# Reading a minibinder interface on a STAS/SEC14 domain protein

An isoleucine juts from a helix of the target and meets side chains from two helices of a 75-residue minibinder. That target is a STAS/SEC14 domain-containing protein from unclassified candidate division Zixibacteria, and the sequence used may be one domain of it.

Target sequence: MSFSMNFTIDADQERRVIFSKIYGIWKEETAHEYHDEFMKVVQPLLTEKWVKLINLLNWKTSYPEMVAVIGEHINWCHTHNAVYSIYVVDNPITRNQLKRMIAHSDYPEECKIFASVSEADRFLKEKGF

Starting binder: NIDYKAMTPEERKAEIAELKELLKAQKQELAKLQRELAGAEPGSKEADDAERLIGAIKAQMVQTKAELKFLYALQ

Here is the predicted structure of the unmutated complex.
């Protein structure tokens, strides 16, 4: 499958942006699978600054034990040259889950939340990505 | 994790409003999941997924209600 049942991850090498879409119901194992695949996709970008734009508009919910796994993923990104973690969410349940994951990380100031992909992408373009 | 005592009174009011919106959304999602479970074949993946999500939403609602109770006590 070109993506997992639960996510897609695509690199824009020229812009140095990782685009990801998140789907379905995640368990802790799903979060580990996402991180492993994410590390493979981002490899060509790690030598310079890069950013990610994560589309959560179709994400349902997750189990609480995933919060630490995603917080650790955020830490990995920002200790490996990520400058921004950008999230797109419009659902209050998903937004609250995301806020808890961000708060579990060491990089809450680098994480930005937008209601639409166009607003998120505009932010990145304004920052030179 | 969140230190509600460190917030200003205005920040706490905003947080209460946000948590009320969250609880309303959680109640609606729970009702939706309960309907999905009722319509799913027993033992199916759909029924299993609905049961897991119902458990997760109920746990989230307990936490949301506790946070609201704590914030109201700080008023």
């Amino acid at each position: 499958m070109s993506f997992s049942m639960n996510f897609t991850i695509d690199a824009d090498q020229e812009r140095r942006v990782i685009f990801s879409k998140i789907y379905g119901i995640w368990k802790e194992e799903t979060a580990h699978e996402y991180h492993d695949e994410f590390m493979k996709v981002v490899q060509p970008l790690l030598t310079e600054k890069w950013v990610k734009l994560i589309n959560l508009l179709n994400w349902k919910t997750s189990y609480p034990e995933m919060v630490a796994v995603i917080g650790e993923h955020i830490n990995w990104c920002h200790t490996h040259n990520a400058v921004y973690s950008i999230y797109v969410v419009d659902n209050p349940i998903t937004r609250n889950q995301l806020k808890r994951m961000i708060a579990h990380s060491d990089y809450p100031e680098e994480c930005k939340i937008f209601a639409s992909v166009s607003e998120a992408d505009r932010f990145l373009k304004e920052k030179g990505f | 994790n969140i230190d509600y005592k460190a917030m200003t009174p205005e920040e706490r009011k905003a947080e209460i409003a946000e948590l009320k919106e969250l609880l309303k959304a959680q109640k609606q999602e729970l009702a939706k999941l309960q309907r999905e479970l009722a319509g799913a074949e027993p033992g199916s993946k759909e029924a299993d997924d609905a049961e897991r999500l119902i458990g997760a939403i109920k746990a989230q609602m307990v936490q949301t209600k506790a946070e609201l109770k704590f914030l109201y006590a700080l008023q």

The isoleucine is target Ile93, and the site also includes loops around target Ile25 and Thr61. Every structure and binding outcome here is computed, not measured. Each trial makes one replacement in the incumbent, the best binder so far, and only improvements are carried forward.

## 1. Ile57Val

Binder Ile57, on helix 2, rests against target Ile93. What does removing one carbon do?

Result: The replacement is predicted to be neutral. Val57 has no stable target contact, while the backbone of binder Arg52 gains a hydrogen bond to target Tyr63, possibly offsetting the loss.

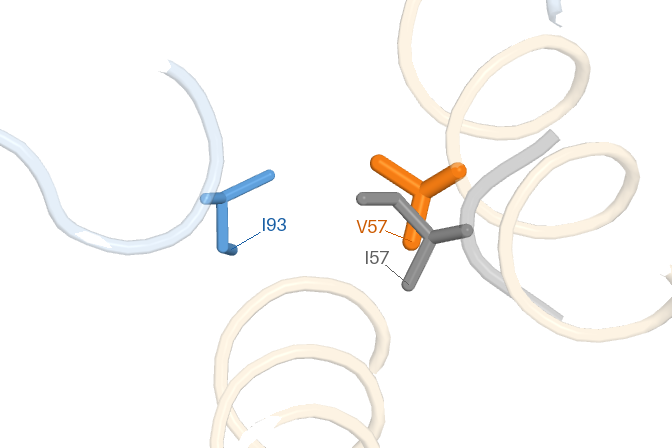
Ile57Val near target Ile93, with the old side chain gray, the new one orange and target residues blue. In every panel, a dashed line is a polar contact in that particular model; the text goes by what most predictions agree on, which may be fewer bonds.

## 2. Gln60Ser

On helix 2, binder Gln60 hydrogen-bonds to target Thr61. How does a shorter polar residue fare?

Result: Predicted binding is about the same. Ser60 loses regular contact, but the binder shifts and its Leu22 reaches target Pro92, which may compensate.

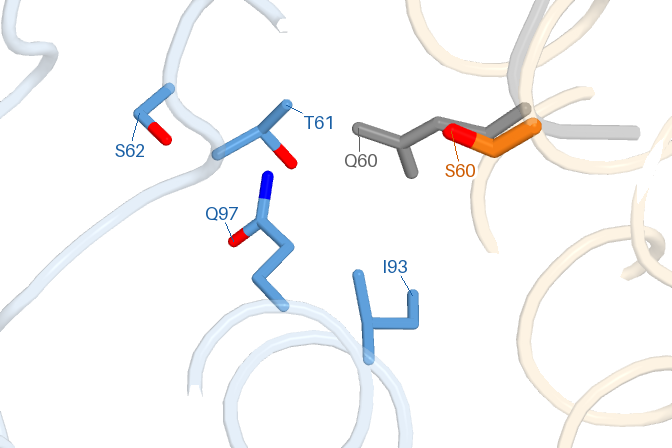
Gln60Ser with target Thr61, Ser62, Ile93 and Gln97.

## 3. Gln26Trp

Binder Gln26, on helix 1, lies against target Ile93. What follows from putting tryptophan here?

Result: The variant is a far poorer predicted binder. It cannot be placed reliably on the target, suggesting that the large ring lacks room.

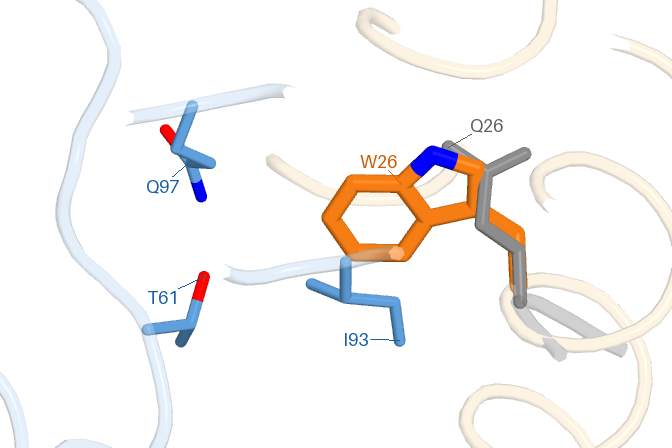
Gln26Trp with target Thr61, Ile93 and Gln97.

## 4. Glu18Asp

Binder Glu18, on helix 1, forms a salt bridge with target Lys99. Does the acid's length matter?

Result: Shortening it is predicted to be harmless. Asp18 makes no lasting target contact, so the bridge appears dispensable in this design.

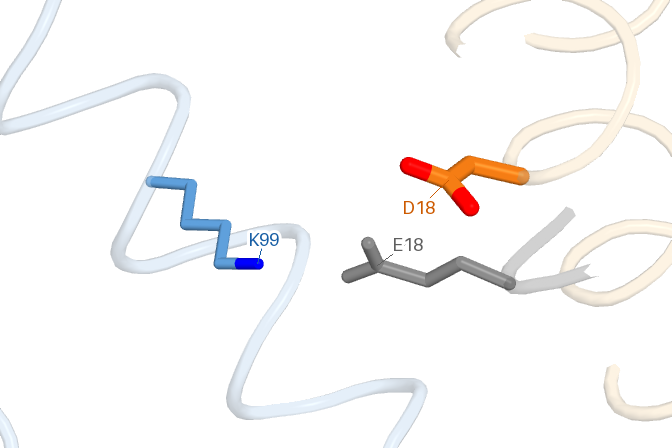
Glu18Asp beside target Lys99.

## 5. Leu22Ser

Binder Leu22, on helix 1, touches target Ile93 and Asn96. How does a small polar side chain compare?

Result: The modelled interaction gets weaker. Ser22 touches and hydrogen-bonds to Asn96 but loses Ile93. The new bond probably cannot repay the loss of nonpolar surface.

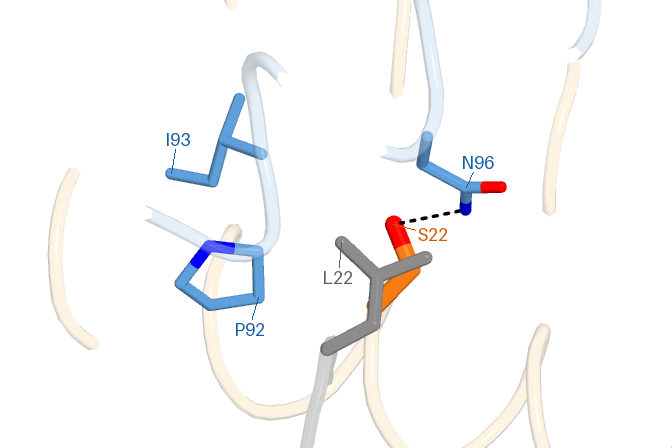
Leu22Ser with target Pro92, Ile93 and Asn96.

## 6. Glu67Gln

A salt bridge joins binder Glu67, on helix 2, to target Arg100. What happens without the negative charge?

Result: Predicted binding hardly changes. Gln67 only grazes Arg100, but binder Gln63 gains a hydrogen bond to that arginine, perhaps standing in for the bridge.

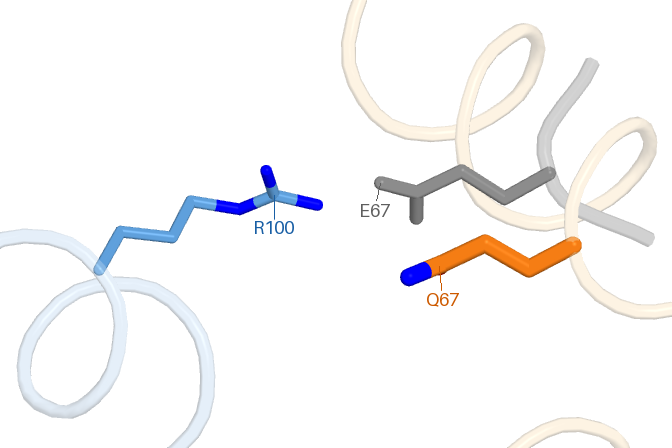
Glu67Gln beside target Arg100.

## 7. Ala56His

Binder Ala56, on helix 2, sits against target Tyr63. What does a ring do here?

Result: Histidine is predicted to be neutral. It touches target Pro64 as the binder shifts. Binder Glu21 gains contact with target Pro92, while binder Gln60 loses its hydrogen bond to target Thr61, so the changes may cancel.

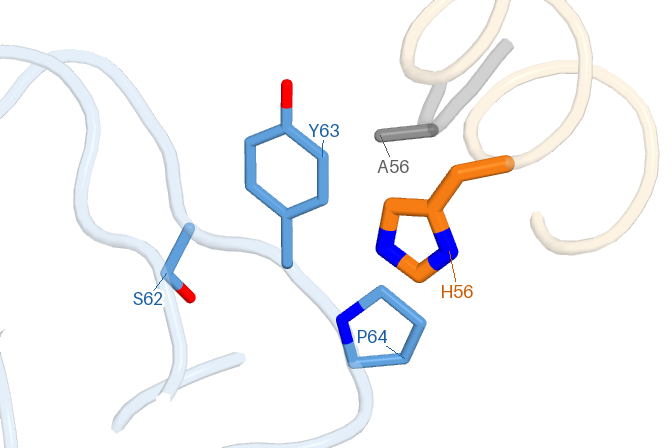
Ala56His with target Ser62, Tyr63 and Pro64.

## 8. Leu22Lys

Binder Leu22 meets target Ile93 and Asn96 with a hydrocarbon side chain. What if it becomes lysine?

Result: This is predicted to be strongly deleterious. No dependable bound arrangement emerges, plausibly because burying a charge beside Ile93 is costly.

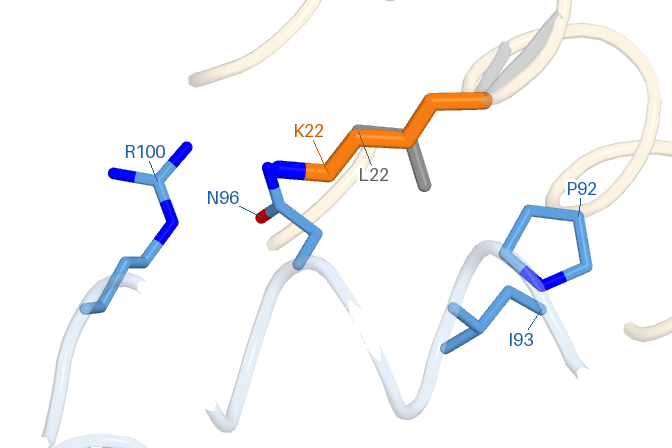
Leu22Lys laid onto the earlier design's pose, with target Pro92, Ile93, Asn96 and Arg100.

## 9. Glu67Asp

Binder Glu67 pairs with target Arg100. How does the same charge fare on a shorter side chain?

Result: The replacement is predicted to boost binding, and the variant becomes the incumbent. Asp67 keeps the salt bridge, so that contact alone does not explain the gain. A less flexible side chain may cost less to hold in place.

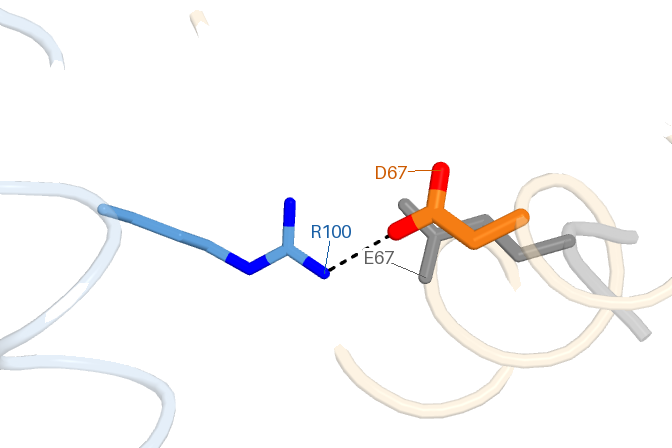
Glu67Asp beside target Arg100.

## 10. Gln26Arg

Binder Gln26 still touches target Ile93. What does a longer, positively charged residue do?

Result: The modelled interaction gets much weaker. The binder's placement becomes uncertain, and arginine's size, charge or both may be responsible.

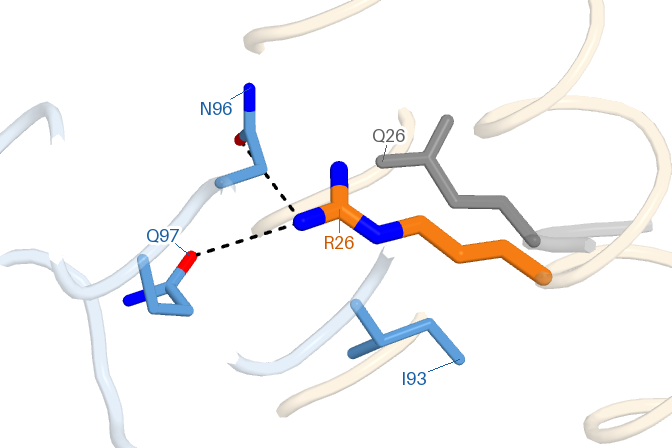
Gln26Arg with target Ile93, Asn96 and Gln97.

## 11. Ile57Phe

Binder Ile57 makes a nonpolar contact with target Ile93. How does an aromatic side chain compare?

Result: It is predicted to be harmful. Phe57 touches target Thr61 as well as Ile93, but binder Asp49 loses target Ile25. The ring may disturb how helix 2 sits.

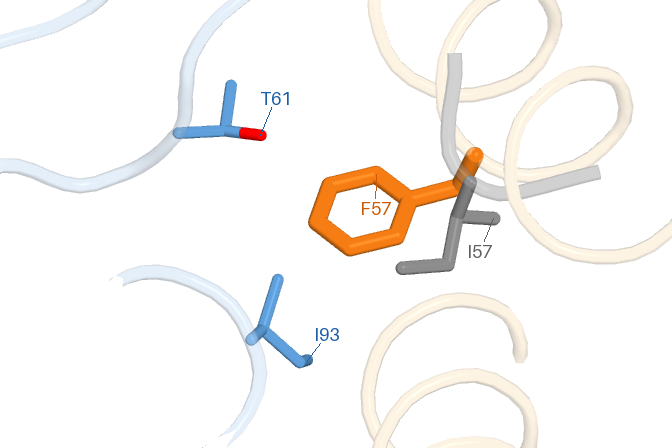
Ile57Phe with target Thr61 and Ile93.

## 12. Leu22Val

In the incumbent, binder Leu22 contacts target Pro92, Ile93 and Asn96. What comes of a smaller hydrophobic residue?

Result: The variant is a better predicted binder and takes over as incumbent. Val22 keeps Pro92 and Asn96 but leaves Ile93. Binder Asp49 loses target Ile25, and binder Arg52 no longer lies close to the similarly charged target Lys27. A compact nonpolar fit or reduced repulsion could explain the gain.

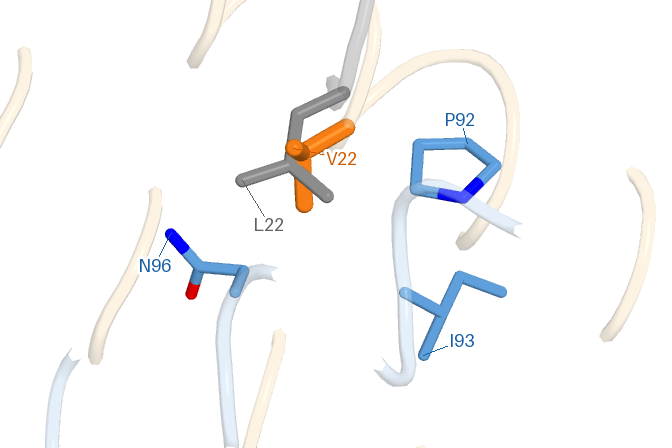
Leu22Val with target Pro92, Ile93 and Asn96.

## 13. Gln60Tyr

Binder Gln60 now hydrogen-bonds to target Thr61 and the Ser62 backbone, and touches target Pro64 and Gln97. How does tyrosine fare?

Result: It is predicted to diminish binding. Tyr60 hydrogen-bonds to target Ser62 and the Tyr63 backbone, touching both residues along with Pro64, Gln97 and Arg100. However, the Thr61 bond disappears, binder Leu53 loses Thr61, and binder Gln63 loses Arg100. The ring seems to gain contacts at its neighbours' expense.

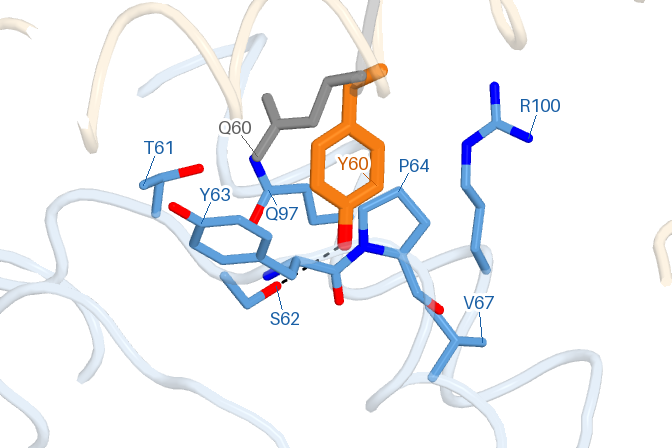
Gln60Tyr with target Thr61, Ser62, Tyr63, Pro64, Gln97 and Arg100.

## 14. Gln60Ala

Binder Gln60 spans target Thr61, Ser62, Pro64 and Gln97. What if only a methyl group remains?

Result: Alanine is predicted to be deleterious. It holds no consistent target contact, which probably explains the decline. Serine's neutral outcome came in an earlier design, where Gln60 had fewer contacts to lose and the binder shifted.

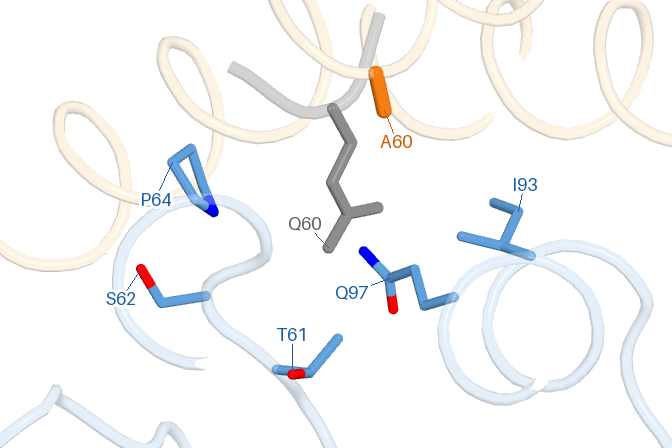
Gln60Ala with target Thr61, Ser62, Pro64 and Gln97.

## 15. Asn1Lys

Binder Asn1, in the terminal loop, touches and hydrogen-bonds to target His104. What does lysine change?

Result: The modelled interaction stays about as strong. Lys1 touches His104 without the hydrogen bond, suggesting that this peripheral bond contributes little.

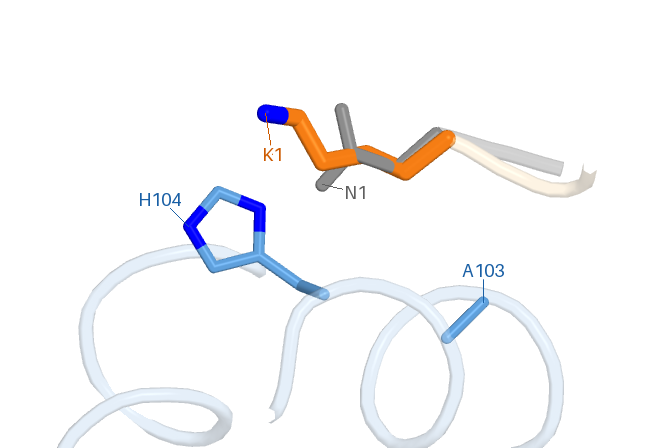
Asn1Lys with target Ala103 and His104.

## 16. Gln60Lys

Binder Gln60 offers a neutral amide to target Thr61 and the Ser62 backbone. How does a charged amine compare?

Result: Lysine gives a poorer predicted binder. It retains both hydrogen bonds and the contacts with target Pro64 and Gln97, so contacts do not explain the decline. Partly burying a charge may be the cost.

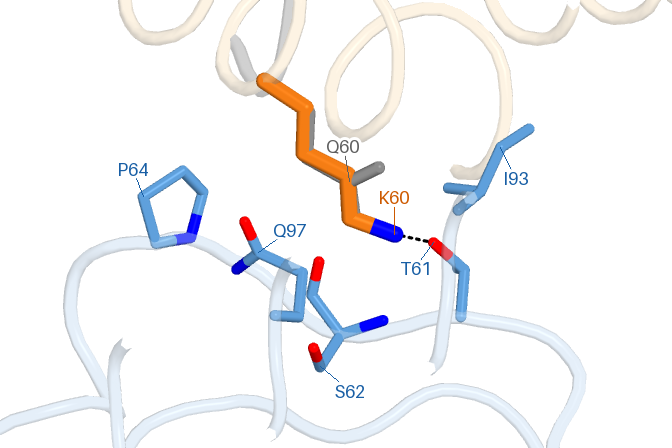
Gln60Lys with target Thr61, Ser62, Pro64 and Gln97.

## 17. Arg52Tyr

Binder Arg52, on helix 2, hydrogen-bonds through its backbone to target Tyr63. What happens with an uncharged aromatic side chain?

Result: The replacement is predicted to be beneficial and joins the incumbent. Tyr52 lies against target Ile25, Lys27 and Tyr63 and hydrogen-bonds to the backbone of target Trp26. Binder Asp49, Ala56 and Ile57 gain contacts with target Ile25, Ser62 and Thr61, respectively. The ring probably seats helix 2 against both loops without bringing a positive charge near Lys27.

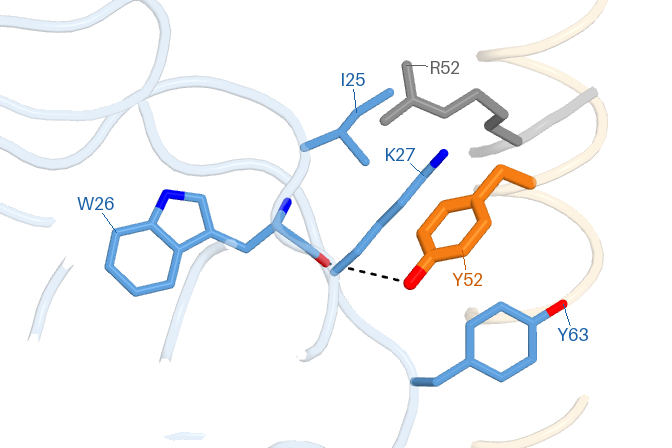
Arg52Tyr with target Ile25, Trp26, Lys27 and Tyr63.

## 18. Gln26Arg

Binder Gln26 remains against target Ile93. How does arginine fare now that the binder carries Val22 and Tyr52?

Result: It is again predicted to be very harmful. Arg26 touches Ile93, but binder Glu29 and Ile57 both lose that residue, and binder Leu53 loses target Thr61. Arginine appears to crowd out the surrounding contacts.

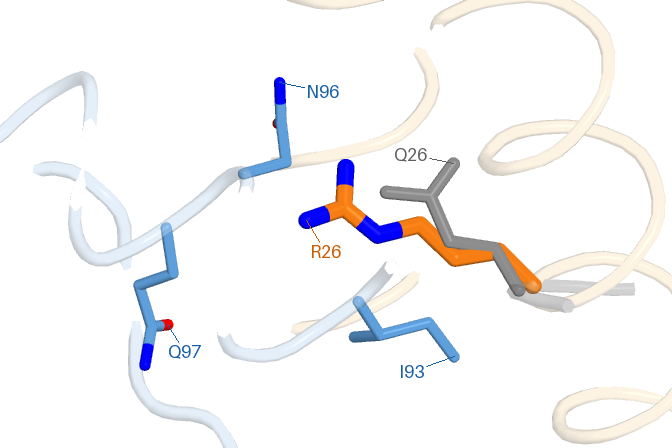
Gln26Arg with target Ile93, Asn96 and Gln97.

## 19. Glu18His

Binder Glu18 forms its salt bridge with target Lys99. What is the effect of histidine?

Result: The modelled interaction gets weaker. His18 hydrogen-bonds to Lys99, and binder Val22 loses target Pro92. Since aspartate drops the bridge without penalty in the starting design, the cause may be the ring's bulk or the missing negative charge more than the bridge itself.

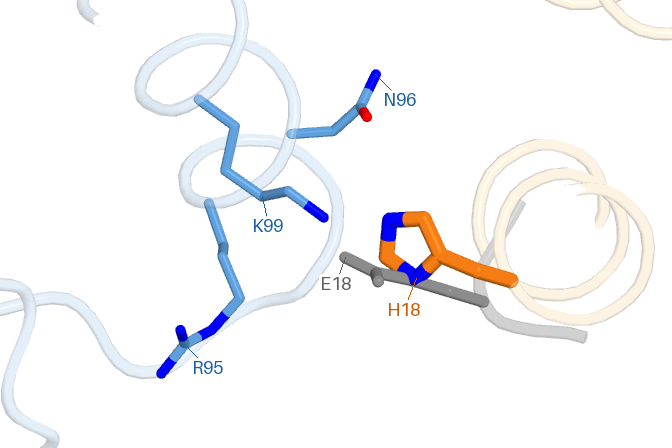
Glu18His with target Arg95, Asn96 and Lys99.

## The resulting design

The best design is the incumbent from trial 17, Leu22Val+Arg52Tyr+Glu67Asp, a far better predicted binder than the start. Its interface is modelled with confidence.

Final binder: NIDYKAMTPEERKAEIAELKEVLKAQKQELAKLQRELAGAEPGSKEADDAEYLIGAIKAQMVQTKADLKFLYALQ

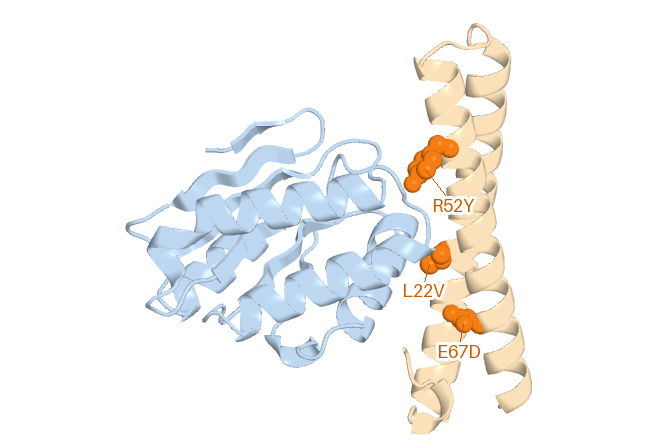
The whole final complex, with the target pale blue, the binder pale orange and the side chains that differ from the start as orange spheres.

## What this target wants from a binder

Around target Ile93, the predictions favor a close fit from binder Ala25, Gln26, Glu29 and Ile57. They strongly disfavor tryptophan or arginine at position 26, and position 57 tolerates valine but fares worse with phenylalanine. Nearby, binder position 22 does best with compact, nonpolar valine, worse with serine and far worse with lysine.

Along the target's loops, the predictions favor tyrosine at binder position 52, which combines ring contacts with a hydrogen bond to the target backbone. At position 60 they favor glutamine, an uncharged hydrogen-bonding partner for target Thr61 and Ser62, over alanine, tyrosine or lysine.

Opposite target Arg100 and Lys99, the favored binder residues are the acids Asp67 and Glu18, although neither salt bridge appears essential in the starting design. Across the site, the predictions argue against bulky replacements that gain contacts of their own while displacing those of their neighbours.